Refining a nanobody against a cupin domain-containing protein

The target was a cupin domain-containing protein from Actinomycetes, possibly one domain of it: MSPPHAGLRAEVIEGTLPAGAAIAYDEPPVPGLEQHLWLLQGRLRLTVQGDTHDLEPGDSLRFRLRGPSRFDCPGPTPARYVLTLVLP

The starting nanobody, numbered sequentially rather than by an antibody scheme, was: QVQLQESGGGLVQPGGSLRLSCAASGSTFIILYMGWYRQAPGKQREQVATIFRRGLIDYADSVKGRFTISRDNAKNTVYLQMNSLKPEDTAVYYCNALAKYDYEILGQSWGQGTQVTVSS

Co-folded model of the target and the binder:
């Protein structure tokens, strides 16, 4: 857990997505949320506002969400990632 | 799959108060965040308040100072205390949550919604 700092508001999530699984998000939990994703294992396909990003272990992606997004794990192994959520 | 049940909606006069509740049910999951959204007729759904697992809270500007989100972790329940209600707060209020089971993210869950009507 990152320690709080004046004006810094962030949350960290570690997640796993099984091979062949997908999660669609209708909206971010907070409008304008900045997300920093680090892929640790497996493969992950991230779709944000129609753009698709194919990630491999060691890749990172920073993006700001204002609408729907989708995480897909094409396999053959599960994807494990760390996602830091920074509030505006 | 997390199931969400909202309650506490109703009809109230301007200046009044209501308290909404949302209980999450299901076995052996961890709630990563829960929150409230609302949708008035003809308008886009908007975020109202969100509480994250470690206690971080965010409010929409339009409700700051009037609404308070809180939770009871033992019951997997969040509450929205709505004070100083205005006709503009009239909407269907939806509970939303993200949870995980073991290490697997379960995706977003939405409740059925509860109607809040503020009119004289």

Every structure and outcome here was predicted by computer, with nothing measured in a lab.

1. The swaps F52V/L56V/D58Y were predicted to weaken binding greatly. In the starting binder's CDR2, Phe52 lay against target Glu11, Pro29, Val30 and Leu87, Leu56 covered target Arg9, Ala10 and Leu87, and Asp58 formed a salt bridge with target Arg9. The smaller valines may have underfilled this partly hydrophobic surface, but no reliable pose emerged to check.

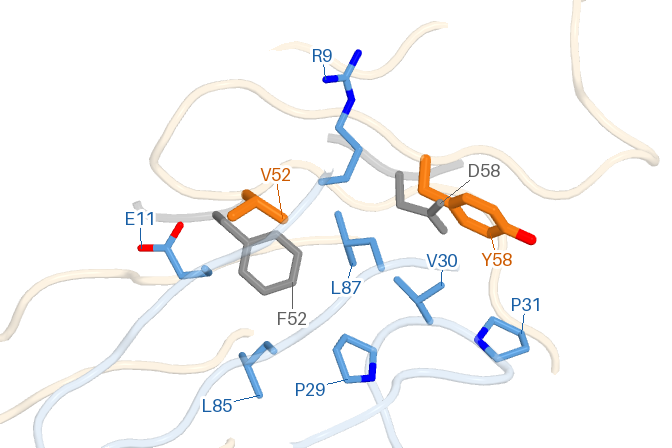
F52V/D58Y near target Arg9, Glu11, Val30 and Leu87, with old side chains gray, new ones orange and target residues blue. In every panel, a dashed line is a polar contact in that particular model; a bond that most other predictions lack is treated as absent in the text.

2. Y33W/I57E/G107R underperformed the start by a wide margin in silico. Binder Tyr33 had rested on target Pro29, Ile57 had hydrogen-bonded through its backbone to target Arg9, and Gly107 had grazed target Ile23. Added bulk or charge could have been responsible, though the design could not be placed with confidence.

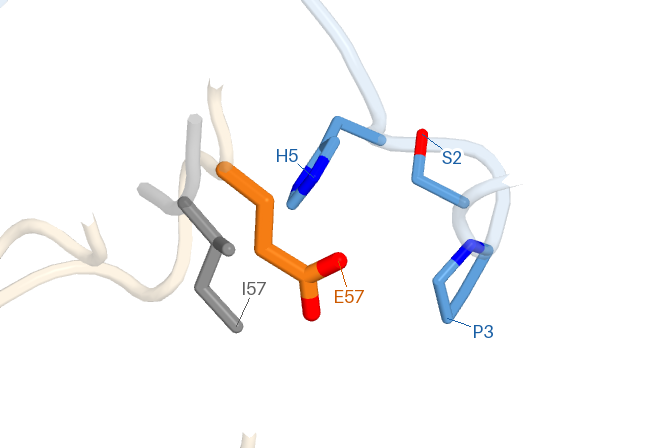
I57E with target Ser2, Pro3 and His5.

3. L32D/Y33R/L56M was computed to be highly unfavorable. In CDR1, binder Leu32 and Tyr33 had covered target Ile13 and Pro29, respectively. Charged groups are costly to bury against such nonpolar partners, a plausible explanation, but the pose was uncertain and binder position 56 changed too.

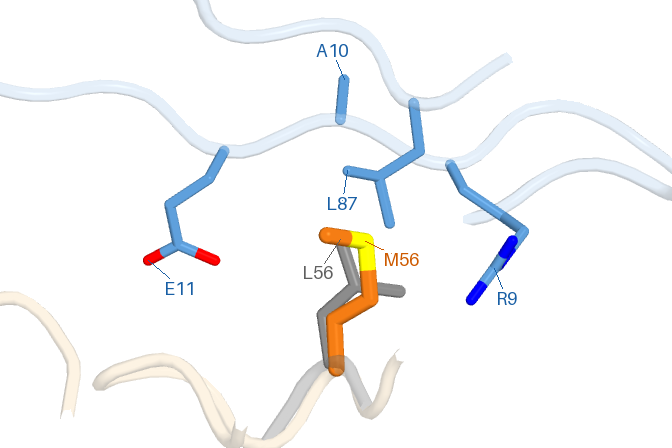
L56M laid onto the earlier pose, beside target Arg9, Ala10, Glu11 and Leu87.

4. R54S/I105M/Q108R was predicted to impair binding. Binder Arg54 had leaned on target Glu11, Ile105 on target Gly15 and Ile23, and Gln108 on target Tyr25. That glutamine also hydrogen-bonded to the backbone of target Asp26 and Glu27, a geometry arginine might not reproduce. No dependable pose showed what had changed.

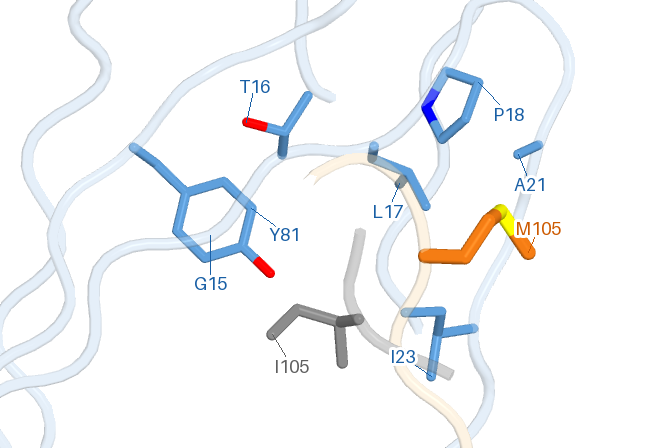
I105M laid onto the earlier pose, near target Gly15, Thr16 and Ile23.

5. With R54E/I57V/I105K, the design underperformed badly in silico. In the starting arrangement, binder Glu54 would face a like charge at target Glu11, and Lys105 would bring a charge beside hydrophobic target Ile23. Both explanations remained conjecture, since the new complex was unresolved.

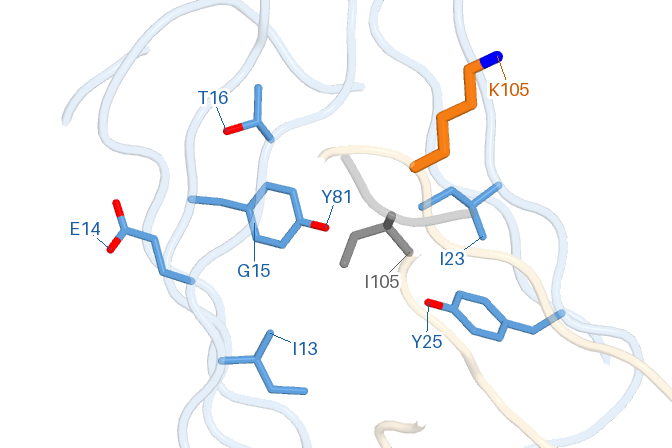
I105K with target Ile13, Gly15, Thr16 and Ile23.

6. Y33L/F52L/L56I was predicted to weaken binding sharply. It removed two binder rings that had met target Pro29 and reshaped the side chain beside target Leu87. Aromatic faces pack well on proline, so their loss was a reasonable suspect, although there was no trustworthy pose.

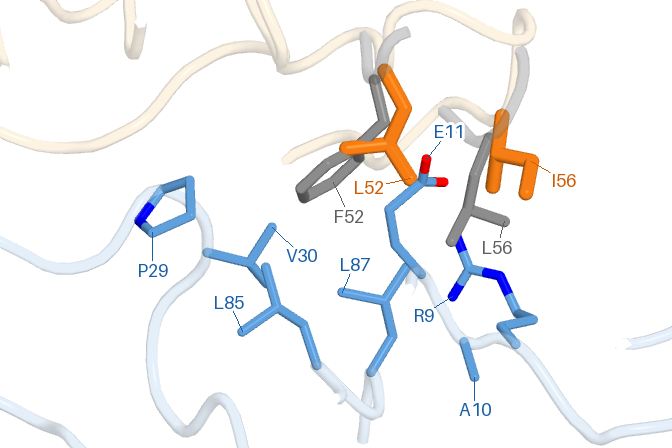
F52L/L56I laid onto the earlier pose, near target Glu11, Pro29, Val30 and Leu87.

7. The single swap D58E was computed to be very unfavorable. Binder Asp58 had paired with target Arg9 while touching target Val30. Glutamate kept the charge and added just one methylene, yet left no credible pose, suggesting that negative charge alone was not enough here.

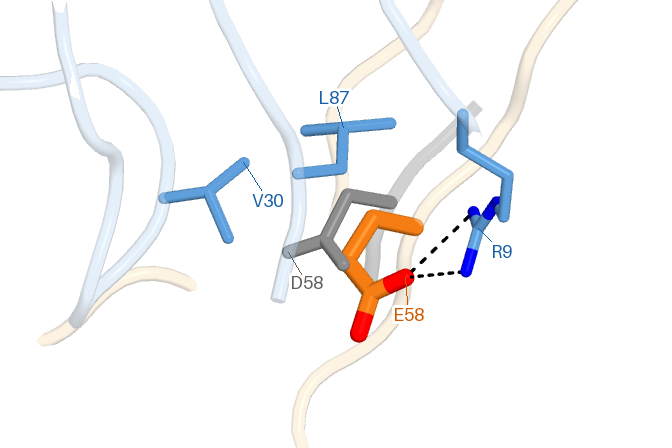
D58E with target Arg9, Val30 and Leu87.

8. R54G/K100Q/Y103F outperformed the start in silico and became the running best. Binder Gly54 made a backbone hydrogen bond to target Glu11, where arginine had only packed, and neighboring Leu56 now reached that glutamate too. Binder Gln100 bonded to the backbone of target Glu14, which lysine had scarcely met. Phe103, however, lost the tyrosine's backbone pairing with target Thr16. The new bonds may have outweighed that loss, but no swap could be credited alone.

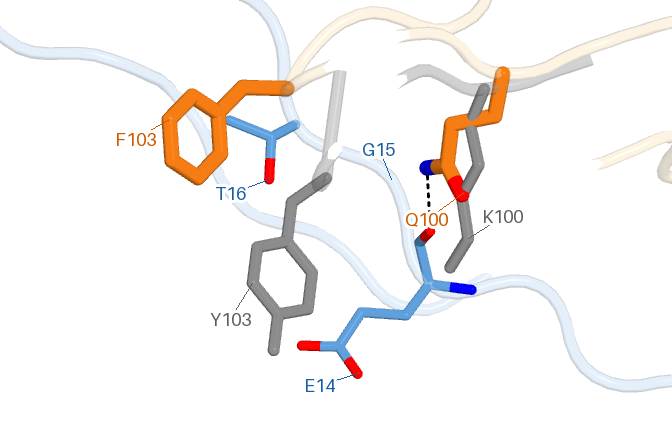
K100Q/Y103F beside target Glu14, Gly15 and Thr16.

9. D58Y, made on that new background, was predicted to leave binding about unchanged and was not kept. Binder Tyr58 lay on target Val30 and Pro31, while target Arg9 lost both its salt bridge and its bond to the backbone of binder Ile57. Ring packing apparently compensated for those polar contacts.

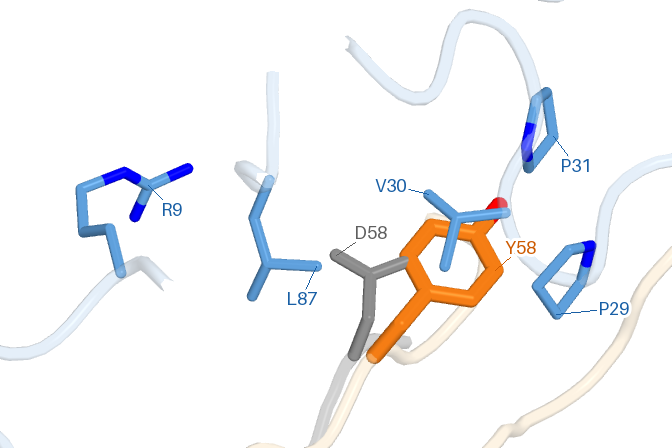
D58Y near target Arg9, Val30 and Pro31.

10. G107L alone was predicted to impair binding severely. Binder Gly107 had only brushed target Ile23, and leucine gave no convincing pose, so the contacts explained little. Perhaps there was no room for a side chain, or CDR3 needed a backbone shape that glycine allows.

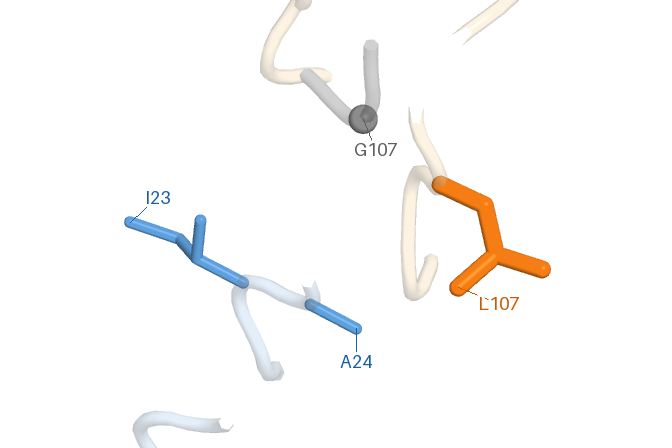
G107L with target Ile23 and Ala24.

11. D58L heavily underperformed the running best in silico. It removed the binder's salt bridge to target Arg9, and the complex became uncertain. Since tyrosine had tolerated losing that bridge, leucine probably failed to supply equivalent packing on target Val30 and Pro31.

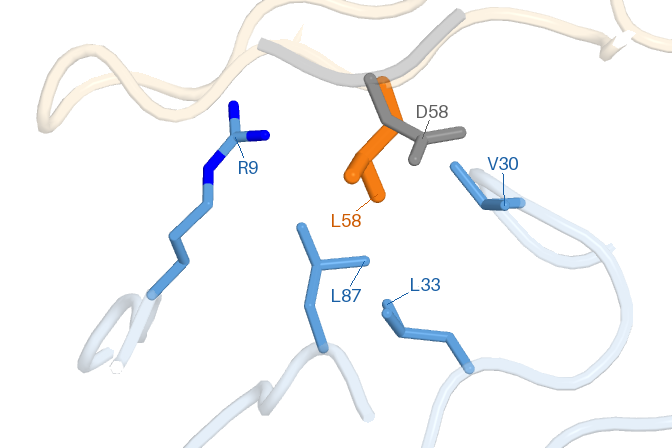
D58L with target Arg9, Val30, Leu33 and Leu87.

12. Y33W/F52L/F103R was computed to be unfavorable. Binder Trp33 kept target Pro29 and added target Tyr25, but Leu52 retained only target Glu11, giving up Pro29, Val30 and Leu85. Binder Arg103 found no stable partner. The reduced hydrophobic coverage at position 52 may have cost more than tryptophan offered.

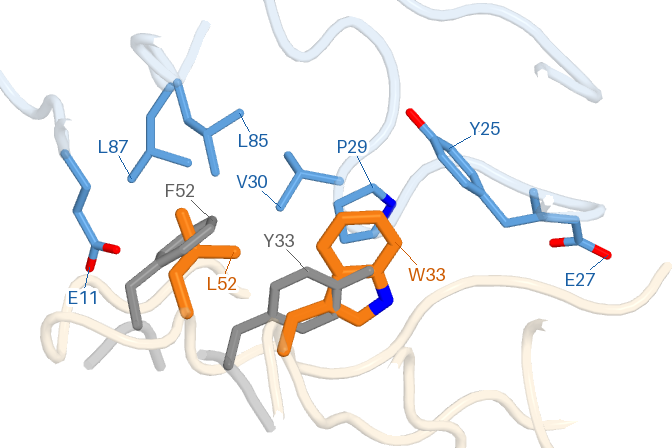
Y33W/F52L among target Glu11, Tyr25, Pro29, Val30 and Leu85.

13. Y33G/G54E/I105A was predicted to weaken binding markedly. Binder Gly33 let go of target Pro29, and Ala105 met target Ala22 instead of Gly15 and Ile23, although Glu54 kept the backbone bond to target Glu11. The whole binder shifted, gaining some contacts and shedding others, possibly because two nonpolar supports had been cut back.

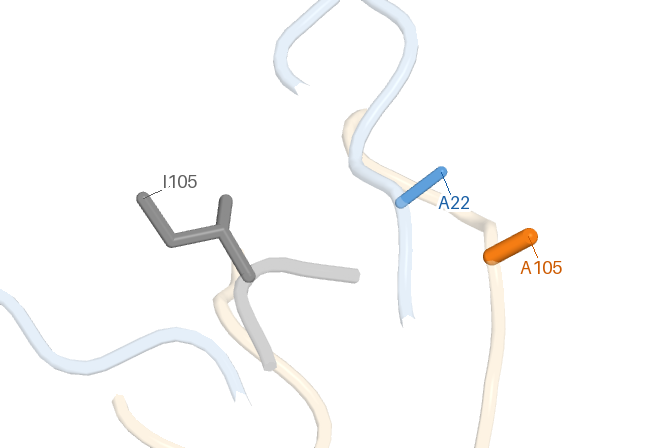
I105A beside target Ala22, with the old binder laid onto the new pose.

14. I105M was predicted to improve binding and joined the running best. Binder Met105 kept target Gly15, exchanged target Ile23 for Ile13, and restored a backbone pairing with target Thr16 that isoleucine had made in the starting design. Its flexible, unbranched chain probably let the loop settle against this strand. In design 4, companion swaps or the different background may have masked the benefit.

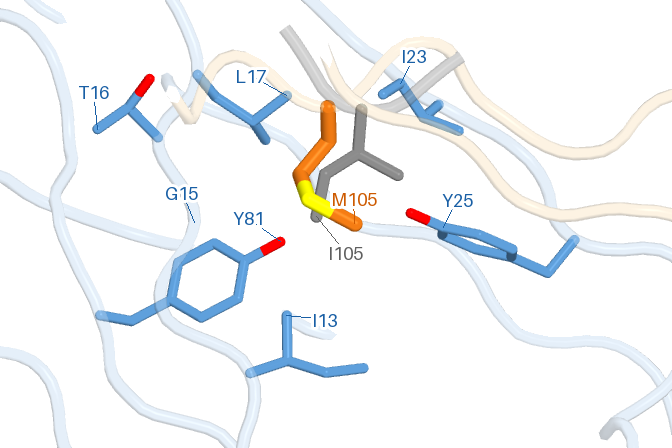
I105M among target Ile13, Gly15, Thr16 and Ile23.

15. L56M/I57L/E104Y was computed to be strongly unfavorable. Binder Leu56 had spanned target Arg9 through Glu11 and Leu87, Ile57 had bonded to target Arg9, and Glu104 had rested on target Pro18. Without a reliable pose, the cause could not be assigned to either binder loop.

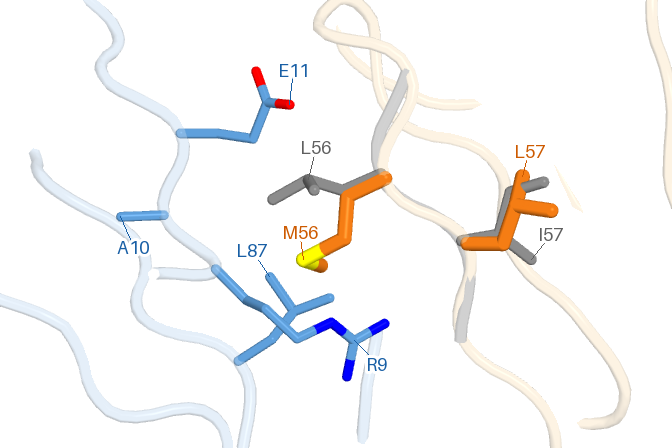
L56M/I57L laid onto the earlier pose, near target Arg9, Ala10, Glu11 and Leu87.

16. T28S/I30T/D58Y outperformed the running best in silico and replaced it. Binder positions 28 and 30 made no lasting target contact before or after. Binder Asp58, by now without its salt bridge, had touched only target Val30, and tyrosine added Pro31. Framework Tyr37 and Gln47 gained hydrogen bonds to the backbone of target Glu27 and Pro28, while binder Thr50 and Gln108 each lost one to the same loop. Because D58Y had been neutral earlier, the gain may have depended on the CDR1 swaps or on Met105.

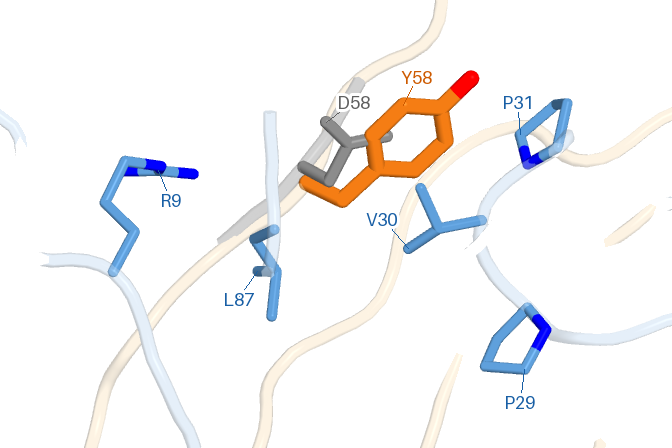
D58Y beside target Pro29, Val30 and Pro31.

17. L32A/F103L/E104D was predicted to impair binding greatly. Binder Ala32 no longer reached target Ile13. Binder Phe103, which by now packed on target Glu14 and paired with the Thr16 backbone, became a leucine touching target Pro18 instead. Binder Asp104 lost the glutamate's contacts with target Thr16 and Pro18. Together, the smaller residues seemed to loosen the hold on this strand.

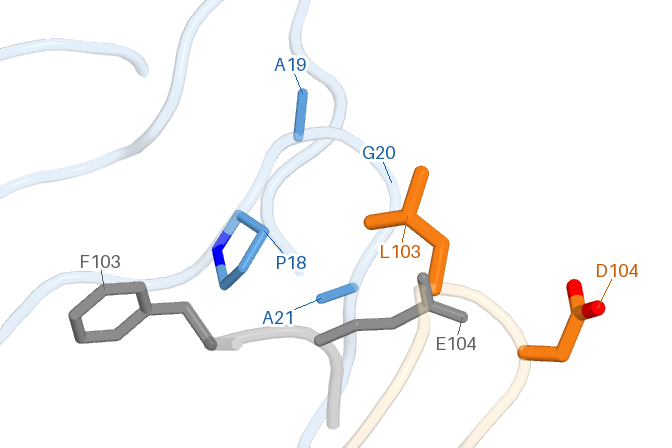
F103L/E104D near target Pro18 through Ala21, with the old binder laid onto the new pose.

18. Y58P/F103I/Q108D underperformed drastically in silico. Binder Pro58 lost target Pro31, and Asp108 placed a like charge beside target Asp26, where glutamine had made a hydrogen bond. The framework's bonds gained in design 16 also disappeared. Binder Ile103 preserved the contacts with target Glu14 and Thr16, making the other swaps likelier causes.

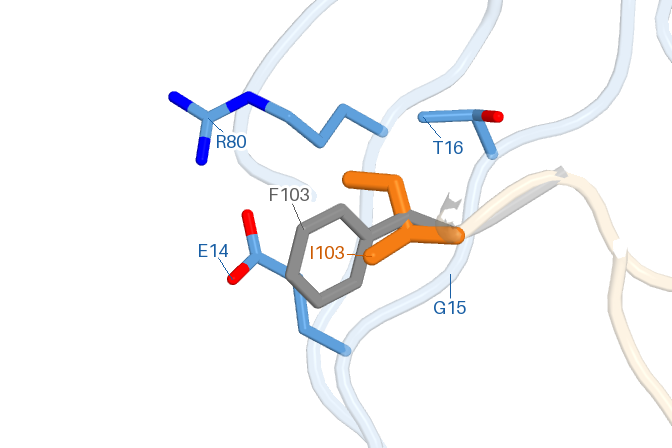
F103I with target Glu14, Gly15, Thr16 and Arg80.

The overall best was design 16, which far outperformed the start in silico and carried T28S/I30T/R54G/D58Y/K100Q/Y103F/I105M: QVQLQESGGGLVQPGGSLRLSCAASGSSFTILYMGWYRQAPGKQREQVATIFRGGLIYYADSVKGRFTISRDNAKNTVYLQMNSLKPEDTAVYYCNALAQYDFEMLGQSWGQGTQVTVSS

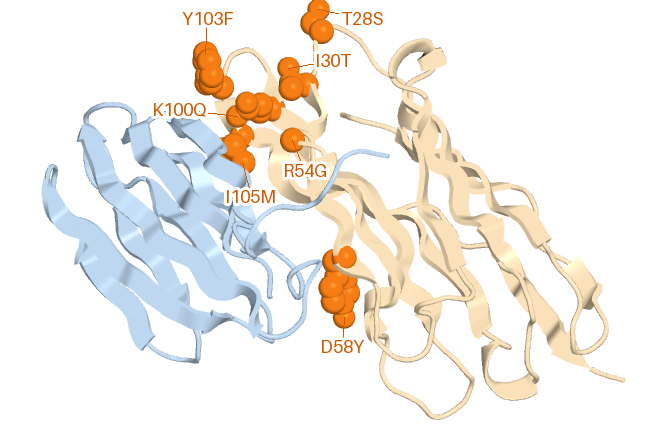
The final complex, with the target pale blue, the binder pale orange and side chains that differ from the start as orange spheres.

The predictions favored a binder that covered the target's proline-rich loop, Asp26 to Pro31, with aromatic rings: Tyr33, Tyr37, Phe52 and Tyr58. Polar partners surrounded them, with binder Arg45 pairing with target Glu27 and binder Gln47, Gln108 and Trp110 supplying hydrogen bonds. Along target Arg9 to Thr16, they favored backbone hydrogen bonds from binder Gly54, Ile57 and residues 103 to 105, a neutral amide at 100, and nonpolar packing from Leu32, Leu56 and Met105. Only the methionine's benefit was isolated by a single swap.

The clearest things to avoid, by these predictions, were leucine in place of binder Gly107 and glutamate or leucine at 58. Combined swaps also argued, less directly, against shrinking binder residues 32, 33, 52 or 105, setting charges against the target's nonpolar patches, and placing an acid beside target Asp26.